Binder design against a class I SAM-dependent methyltransferase

The target is a class I SAM-dependent methyltransferase from Bacteroidota: MHSRISKKLHADNIEVIVGNIDHTLPETLAKLSAKIDFAYFDANHRYEPTVRYFEDCLPYMHNDSVFIFDDIYWSDEMTQAWEYIKKHPQVTLTVDLFWIGLVFFRKEQVKEHFTLRF

The starting minibinder, and first baseline, is: MSRAYFLFSRGRPKTRREKEEEIAHLREVLARLAAGEYPELSPEVRRAVMRAIRANIEALEASLDYEGPHIVVFRPPWLSR

Backbone model:
Amino acid sequence: MHSRISKKLHADNIEVIVGNIDHTLPETLAKLSAKIDFAYFDANHRYEPTVRYFEDCLPYMHNDSVFIFDDIYWSDEMTQAWEYIKKHPQVTLTVDLFWIGLVFFRKEQVKEHFTLRF
Amino acid sequence: MSRAYFLFSRGRPKTRREKEEEIAHLREVLARLAAGEYPELSPEVRRAVMRAIRANIEALEASLDYEGPHIVVFRPPWLSR
Repeated sequence: MHSRISKKLHADNIEVIVGNIDHTLPETLAKLSAKIDFAYFDANHRYEPTVRYFEDCLPYMHNDSVFIFDDIYWSDEMTQAWEYIKKHPQVTLTVDLFWIGLVFFRKEQVKEHFTLRF
Repeated sequence: MSRAYFLFSRGRPKTRREKEEEIAHLREVLARLAAGEYPELSPEVRRAVMRAIRANIEALEASLDYEGPHIVVFRPPWLSR
């Protein structure tokens, strides 16, 4: 694990933080010196952690931020988490691509939900 | 804008092959959006969606070999423009 990570981490613009996300996410967020432009959530397919990670990252978003949630229809719990996120007051635009959901926070955007299928 | 960007995986993470298949699918979606599919999308929304899809591809590419829970923090070079 460590040697593979070391080899990959020599790229100037990439840092990989390995470990239990319940521990590593708060620590990573506390060390950020900037807002989050993009966050990809490869959820554990459960309601509570998905919503908690979303809420934990919200203070670090800015007007042009994008959050991306994977497997939004994996289970009833994930569907419920997706509905919670869509209804959140800070969320304006969402785009449902079936296997992922895109979440935007642009204040200039009216609250709008697109469903696109390819 | 130079901003932190991260990806994380929890639970049953995707294999390298699954990530490669998803990248190919995302590239197809990008091409179809660029060709004008869903003309009811305003130019601003279309650009935002395509930028998000490009970022998703970069996150998957940066994490192709990782298995298990992780967070990827990176700043794509094109975001600093």

All structures and effects on binding here are computed predictions, not measurements.

Problem: Binder R51 has no steady target contact, and R75 hydrogen-bonds to target N13 through its backbone. Is R51V/R75F a gain or a loss for binding?

Solution: Seemingly neither; the prediction is a wash, and the baseline stays. F75 rests against target N13 and I14, perhaps making up in packing for the lost hydrogen bonds.

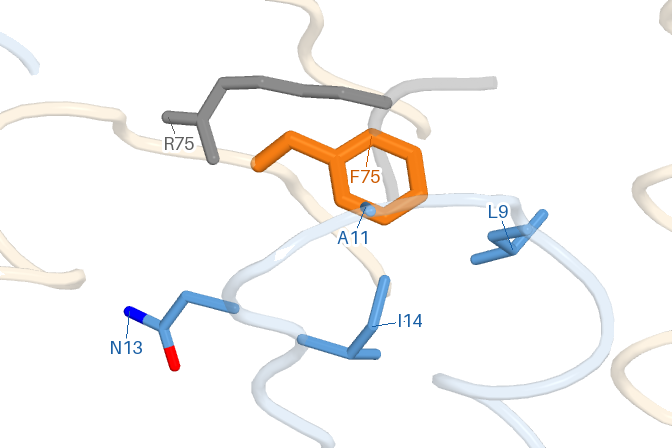
R75F near target N13 and I14, with the old side chain gray, the new one orange and target residues blue. The close-ups each come from a single predicted structure, whose polar contacts are dashed; the text goes by what most predictions agree on, which may be fewer bonds.

Problem: Binder R3 forms a salt bridge with target D37, and V49 touches target V95 and L102. Does R3E/V49I make the binder stick better?

Solution: No, predicted binding stays roughly where it was. I49 keeps both partners, while E3 only grazes the target, suggesting that the salt bridge is dispensable.

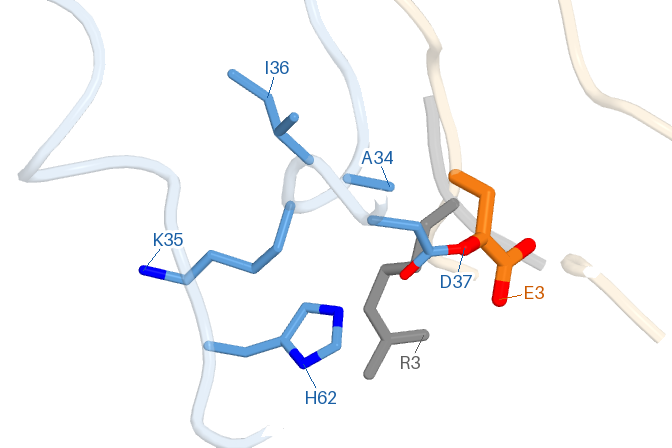
R3E near target K35, D37 and H62.

Problem: In the binder's first strand, F6 touches target L29, I36 and A39, and L7 touches target Y40. Binder T15 has no steady partner. Could F6I/L7M/T15S give a tighter hold?

Solution: No, the modelled hold stays similar. I6 keeps target I36 and M7 keeps Y40. The strand's backbone pairing survives, which may cushion the change.

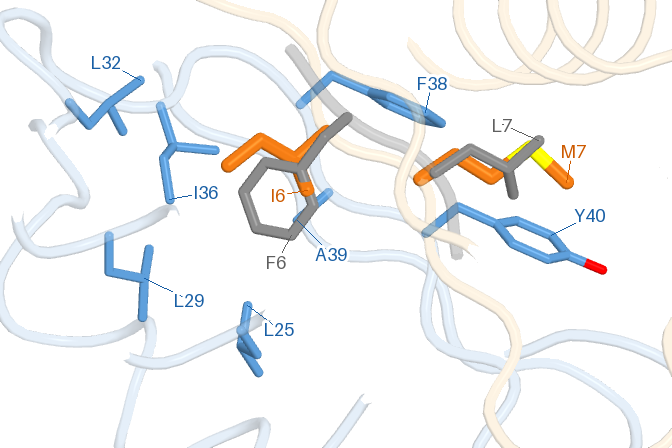
F6I/L7M near target I36, F38 and Y40.

Problem: Binder F8 touches target F41, Y66 touches target I5 and V16, and P77 grazes target N13. True or false: F8I/Y66I/P77N would boost affinity.

Solution: False; predicted affinity stays level. I8 adds target L25 while I66 loses target I5, so the effects may cancel.

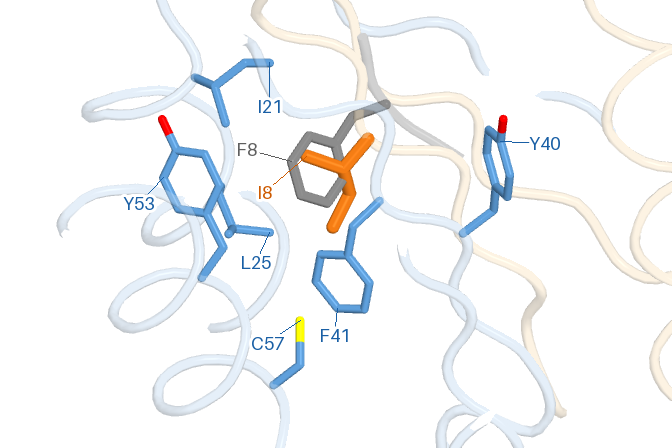
F8I near target L25 and F41.

Problem: In the binder's second strand, I71 meets target I21, T24 and L25, and F74 meets target I14. Would I71L/F74I be expected to raise or lower binding?

Solution: Neither; it is expected to stay about the same. L71 trades target I21 for T28, and I74 keeps target I14. Similar hydrophobic side chains apparently serve here.

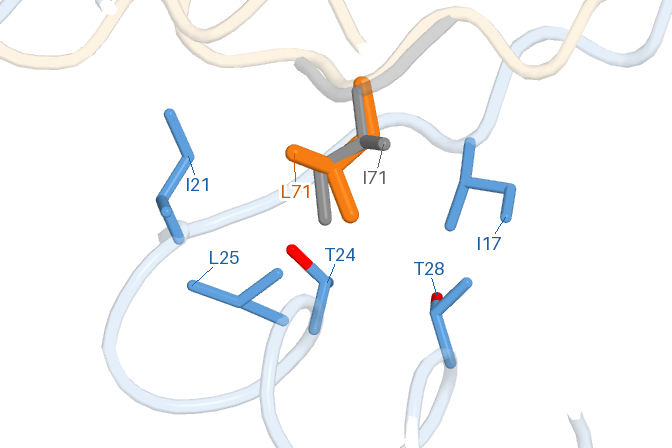
I71L near target I21, T24, L25 and T28.

Problem: Binder E22 hydrogen-bonds to target W99 near the acidic D70, Y38 touches target L116 and F118, and N56 touches target Y40 and I68. Would E22R/Y38W/N56W be preferred over the baseline?

Solution: No, the baseline is predicted to bind better. R22 gains a salt bridge with target D70 and W56 adds target F38 and I100, but binder positions 22, 25 and 26 all lose target W99. The larger side chains may displace the first helix.

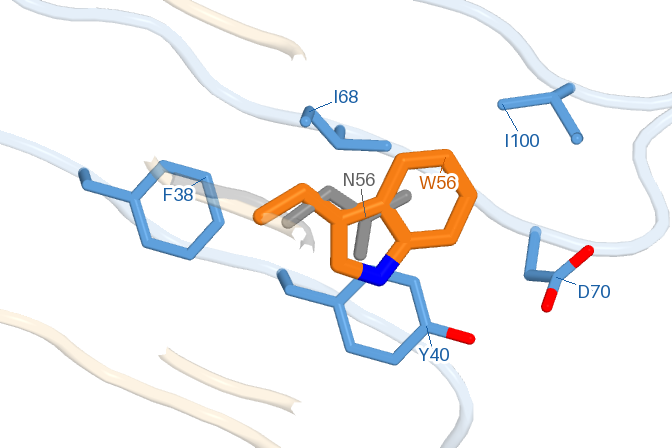
N56W near target F38, Y40, I68 and I100.

Problem: Binder S9 lies against target D42, and P77 brushes target N13. Is S9D/P77Q a gain or a loss?

Solution: A wash, by prediction. The binder shifts, and D9 hydrogen-bonds to the backbone of target I21. Binder K14 gains a salt bridge while R3 and R10 each lose one, possibly an even trade.

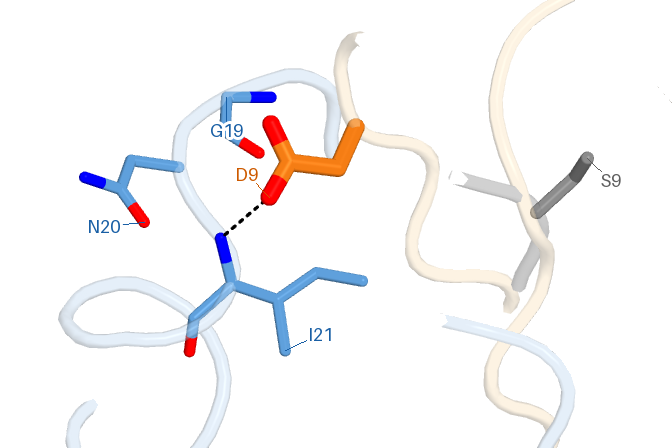
S9D near target N20 and I21.

Problem: Binder Y66 contacts target I5 and V16, and V72 skims target I14, E15 and V16. Does Y66F/V72Q make the binder stick better?

Solution: No, computed binding hardly moves. Q72 remains peripheral and F66 loses steady contact, suggesting that this loop's packing contributes little.

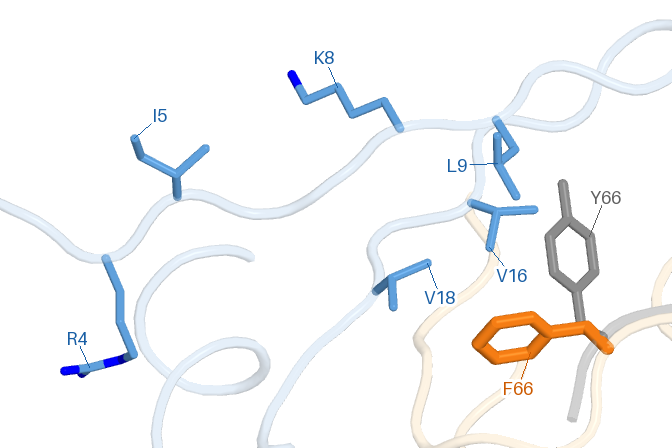
Y66F near target I5 and V16.

Problem: Binder S2 grazes target D37, R10 bonds with target D22, D42 and Y53, and I71 pairs with target I17 while touching I21, T24 and L25. Could S2N/R10E/I71K tighten the hold?

Solution: No, the predicted hold stays similar. The binder shifts and all three positions lose most or all of their contacts. The contacts do not explain why this costs so little.

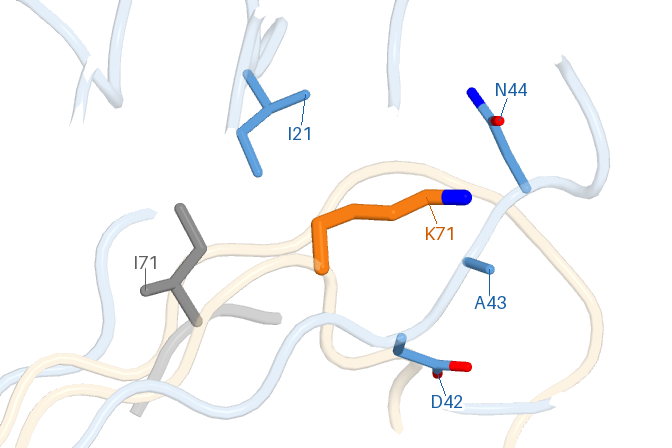
I71K with target I21, D42, A43 and N44.

Problem: Binder A4, F6 and F8 pair with the target backbone between D37 and D42, and the two rings touch target L29, I36, A39 and F41. True or false: A4V/F6I/F8I would boost affinity.

Solution: True, predicted affinity goes up, and this variant becomes the baseline. V4 gains target L32 and a backbone bond to F38, I6 keeps target I36, and I8 meets target L25, F41 and Y53. Beta-branched side chains favor strands and may fit this hydrophobic surface better. F6I and F8I each appeared in neutral variants, so A4V or the combination could be responsible.

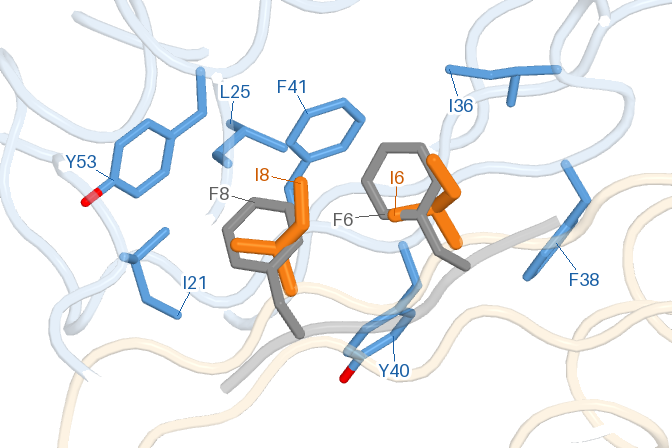
F6I/F8I near target L25, I36, F41 and Y53.

Problem: Binder S9 now grazes target I21 and D42, V49 touches target V95 and L102, and R75 pairs with target N13. Would S9N/V49I/R75E raise or lower binding?

Solution: Neither, most likely, according to the prediction. All three keep their partners, and the backbone pairing at position 75 apparently needs no arginine.

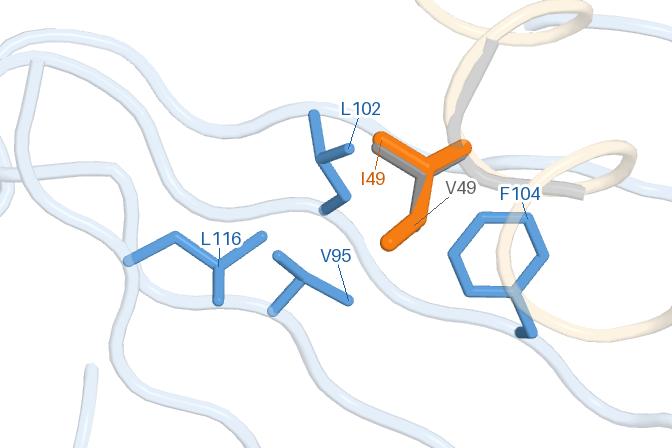
V49I near target V95 and L102.

Problem: Binder V4 touches target L32, R10 lies against target I21, A43, P49 and Y53, and K14 bonds with target Y40 and D70. Would V4I/R10Y/K14M be preferred over the baseline?

Solution: No; neither is predicted to bind better. I4 adds target I36 and Y10 adds target N44, perhaps offsetting the salt bridge to target D70 that M14 cannot make.

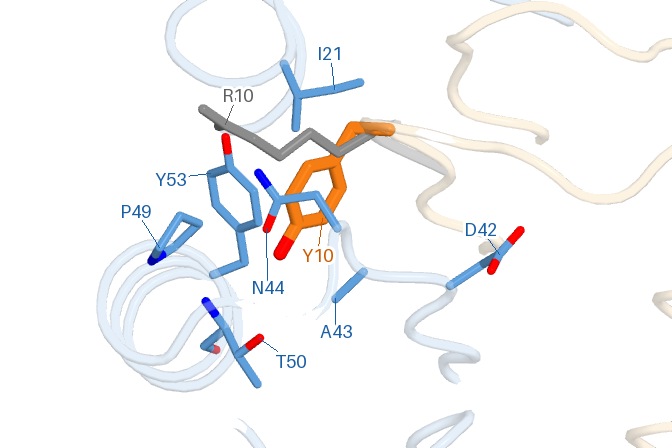
R10Y near target N44, P49 and Y53.

Problem: Binder R10 pairs with the backbone of target D42, while R32 and Y38 both touch target F118. Is R10H/R32I/Y38W a gain or a loss?

Solution: Seemingly neither, as modelled. H10 loses that backbone bond but still touches target I21 and Y53. I32 and W38 keep target F118 covered, which may be enough.

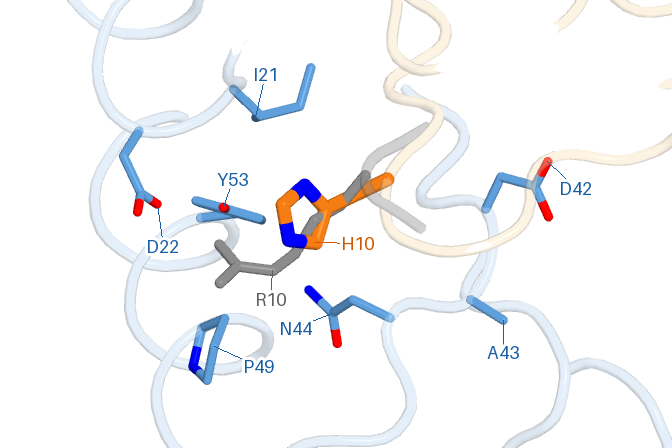
R10H near target I21, N44 and Y53.

Problem: Binder A48, in the second helix, touches target F104, and loop residue E67 has no steady partner. Does A48E/E67L make the binder stick better?

Solution: Yes, predicted binding improves, and both replacements join the baseline. E48 keeps target F104 and reaches R106, whose positive charge may suit it. L67 makes no steady contact, though an indirect contribution cannot be excluded.

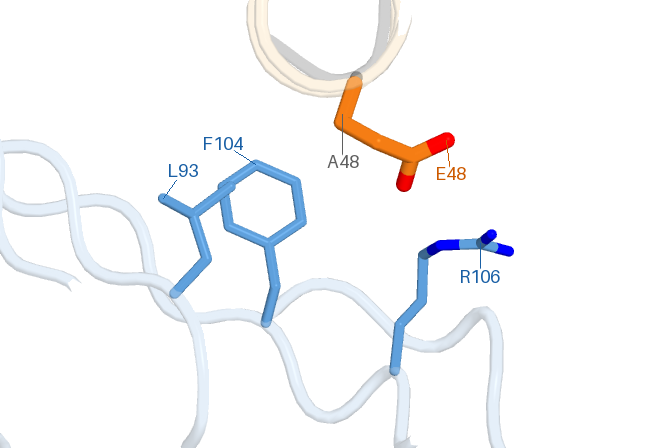
A48E near target F104 and R106.

Problem: Binder G11 skims target D42 and N44, and A52 sits against target V66 and F104. Could G11Q/A52M give a tighter hold?

Solution: No, the predicted hold is far looser. M52 adds target L102, Q11 only brushes target N44, and binder R10 loses target A43 and P49. Methionine may crowd the helix interface, or the loop may need glycine's flexibility.

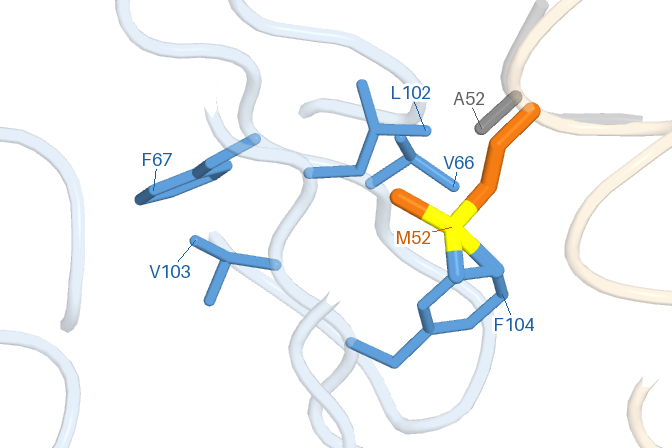
A52M near target V66, L102 and F104.

Problem: Binder I8 nestles among target I21, L25, F41 and Y53, L33 touches target F118, and V49 touches target V95. True or false: I8M/L33E/V49I would boost affinity.

Solution: False; predicted affinity goes down. M8 exchanges target I21 and Y53 for C57, and the charged E33 leaves target F118. V49I keeps its contact and was tolerated twice, so the other two are likelier causes.

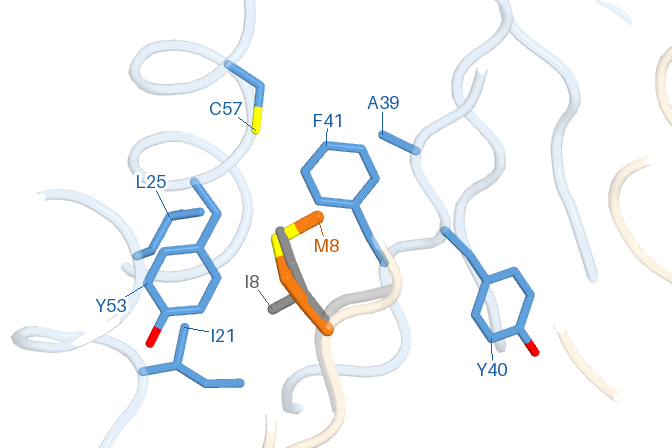
I8M near target I21, L25, F41, Y53 and C57.

Problem: Binder Y5 rests on target F38, and R75 hydrogen-bonds to target N13. Would Y5W/R75A raise or lower binding?

Solution: Lower it, the prediction says. Both keep their partners, but binder H70 and I71 lose packing along target V16 to V18. The second strand may loosen, though which replacement causes this is unclear.

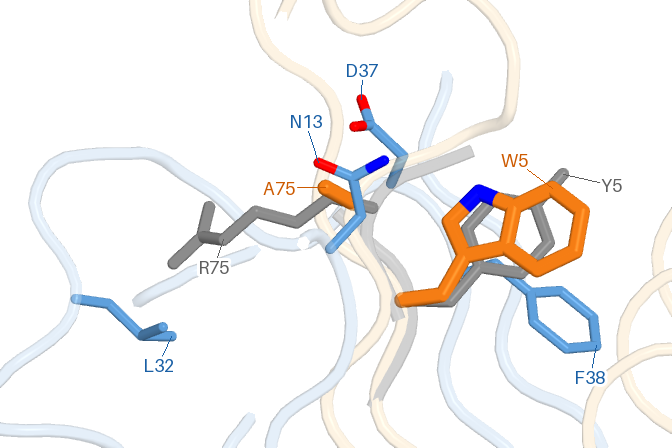
Y5W/R75A near target F38 and N13.

Problem: Binder L7 now touches target F38, R12 grazes target D42 and N44, and P76 grazes target N13. Would L7V/R12H/P76N be preferred over the baseline?

Solution: No, the baseline is computed to bind better. V7 switches to target Y40, H12 skims target H45 and W74, and N76 has no steady partner. Binder V4 and I8 lose target L32 and Y53 respectively, suggesting a less well seated first strand.

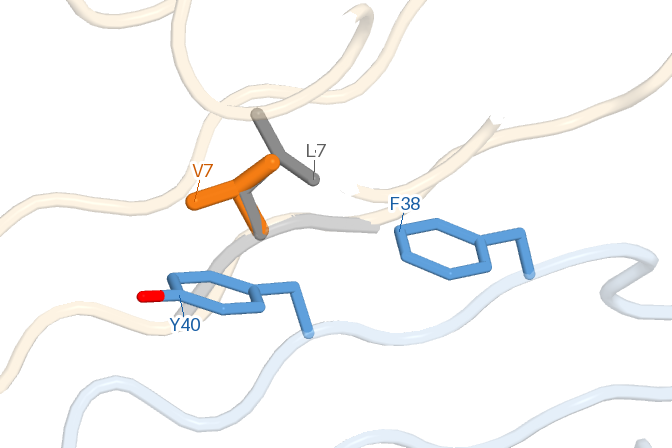
L7V near target F38 and Y40.

The best design carries A4V/F6I/F8I/A48E/E67L and is predicted to bind far better than the start: MSRVYILISRGRPKTRREKEEEIAHLREVLARLAAGEYPELSPEVRREVMRAIRANIEALEASLDYLGPHIVVFRPPWLSR

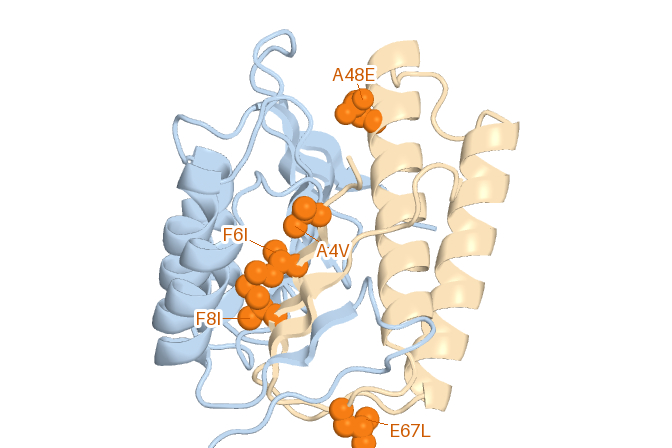
The final complex, with the target pale blue, the binder pale orange and side chains changed from the start as orange spheres.

The predictions favor a binder that pairs one strand with target D37 to D42 and another with target N13 to I17. Along the first, they favor beta-branched hydrophobic residues together at binder positions 4, 6 and 8. On the helical side, the favored design covers target W99 with H25 and L26, and target F118 with V29, L33 and Y38. It keeps a small alanine at 52 and places E48, gained together with L67, beside target R106.

Individual salt bridges from binder positions 3, 10 and 14 appear negotiable. The predictions caution against bulk at 5, 52 or 56, charge at 33, methionine at 8, a shorter side chain at 7 and loss of G11, although each was tested only alongside other replacements.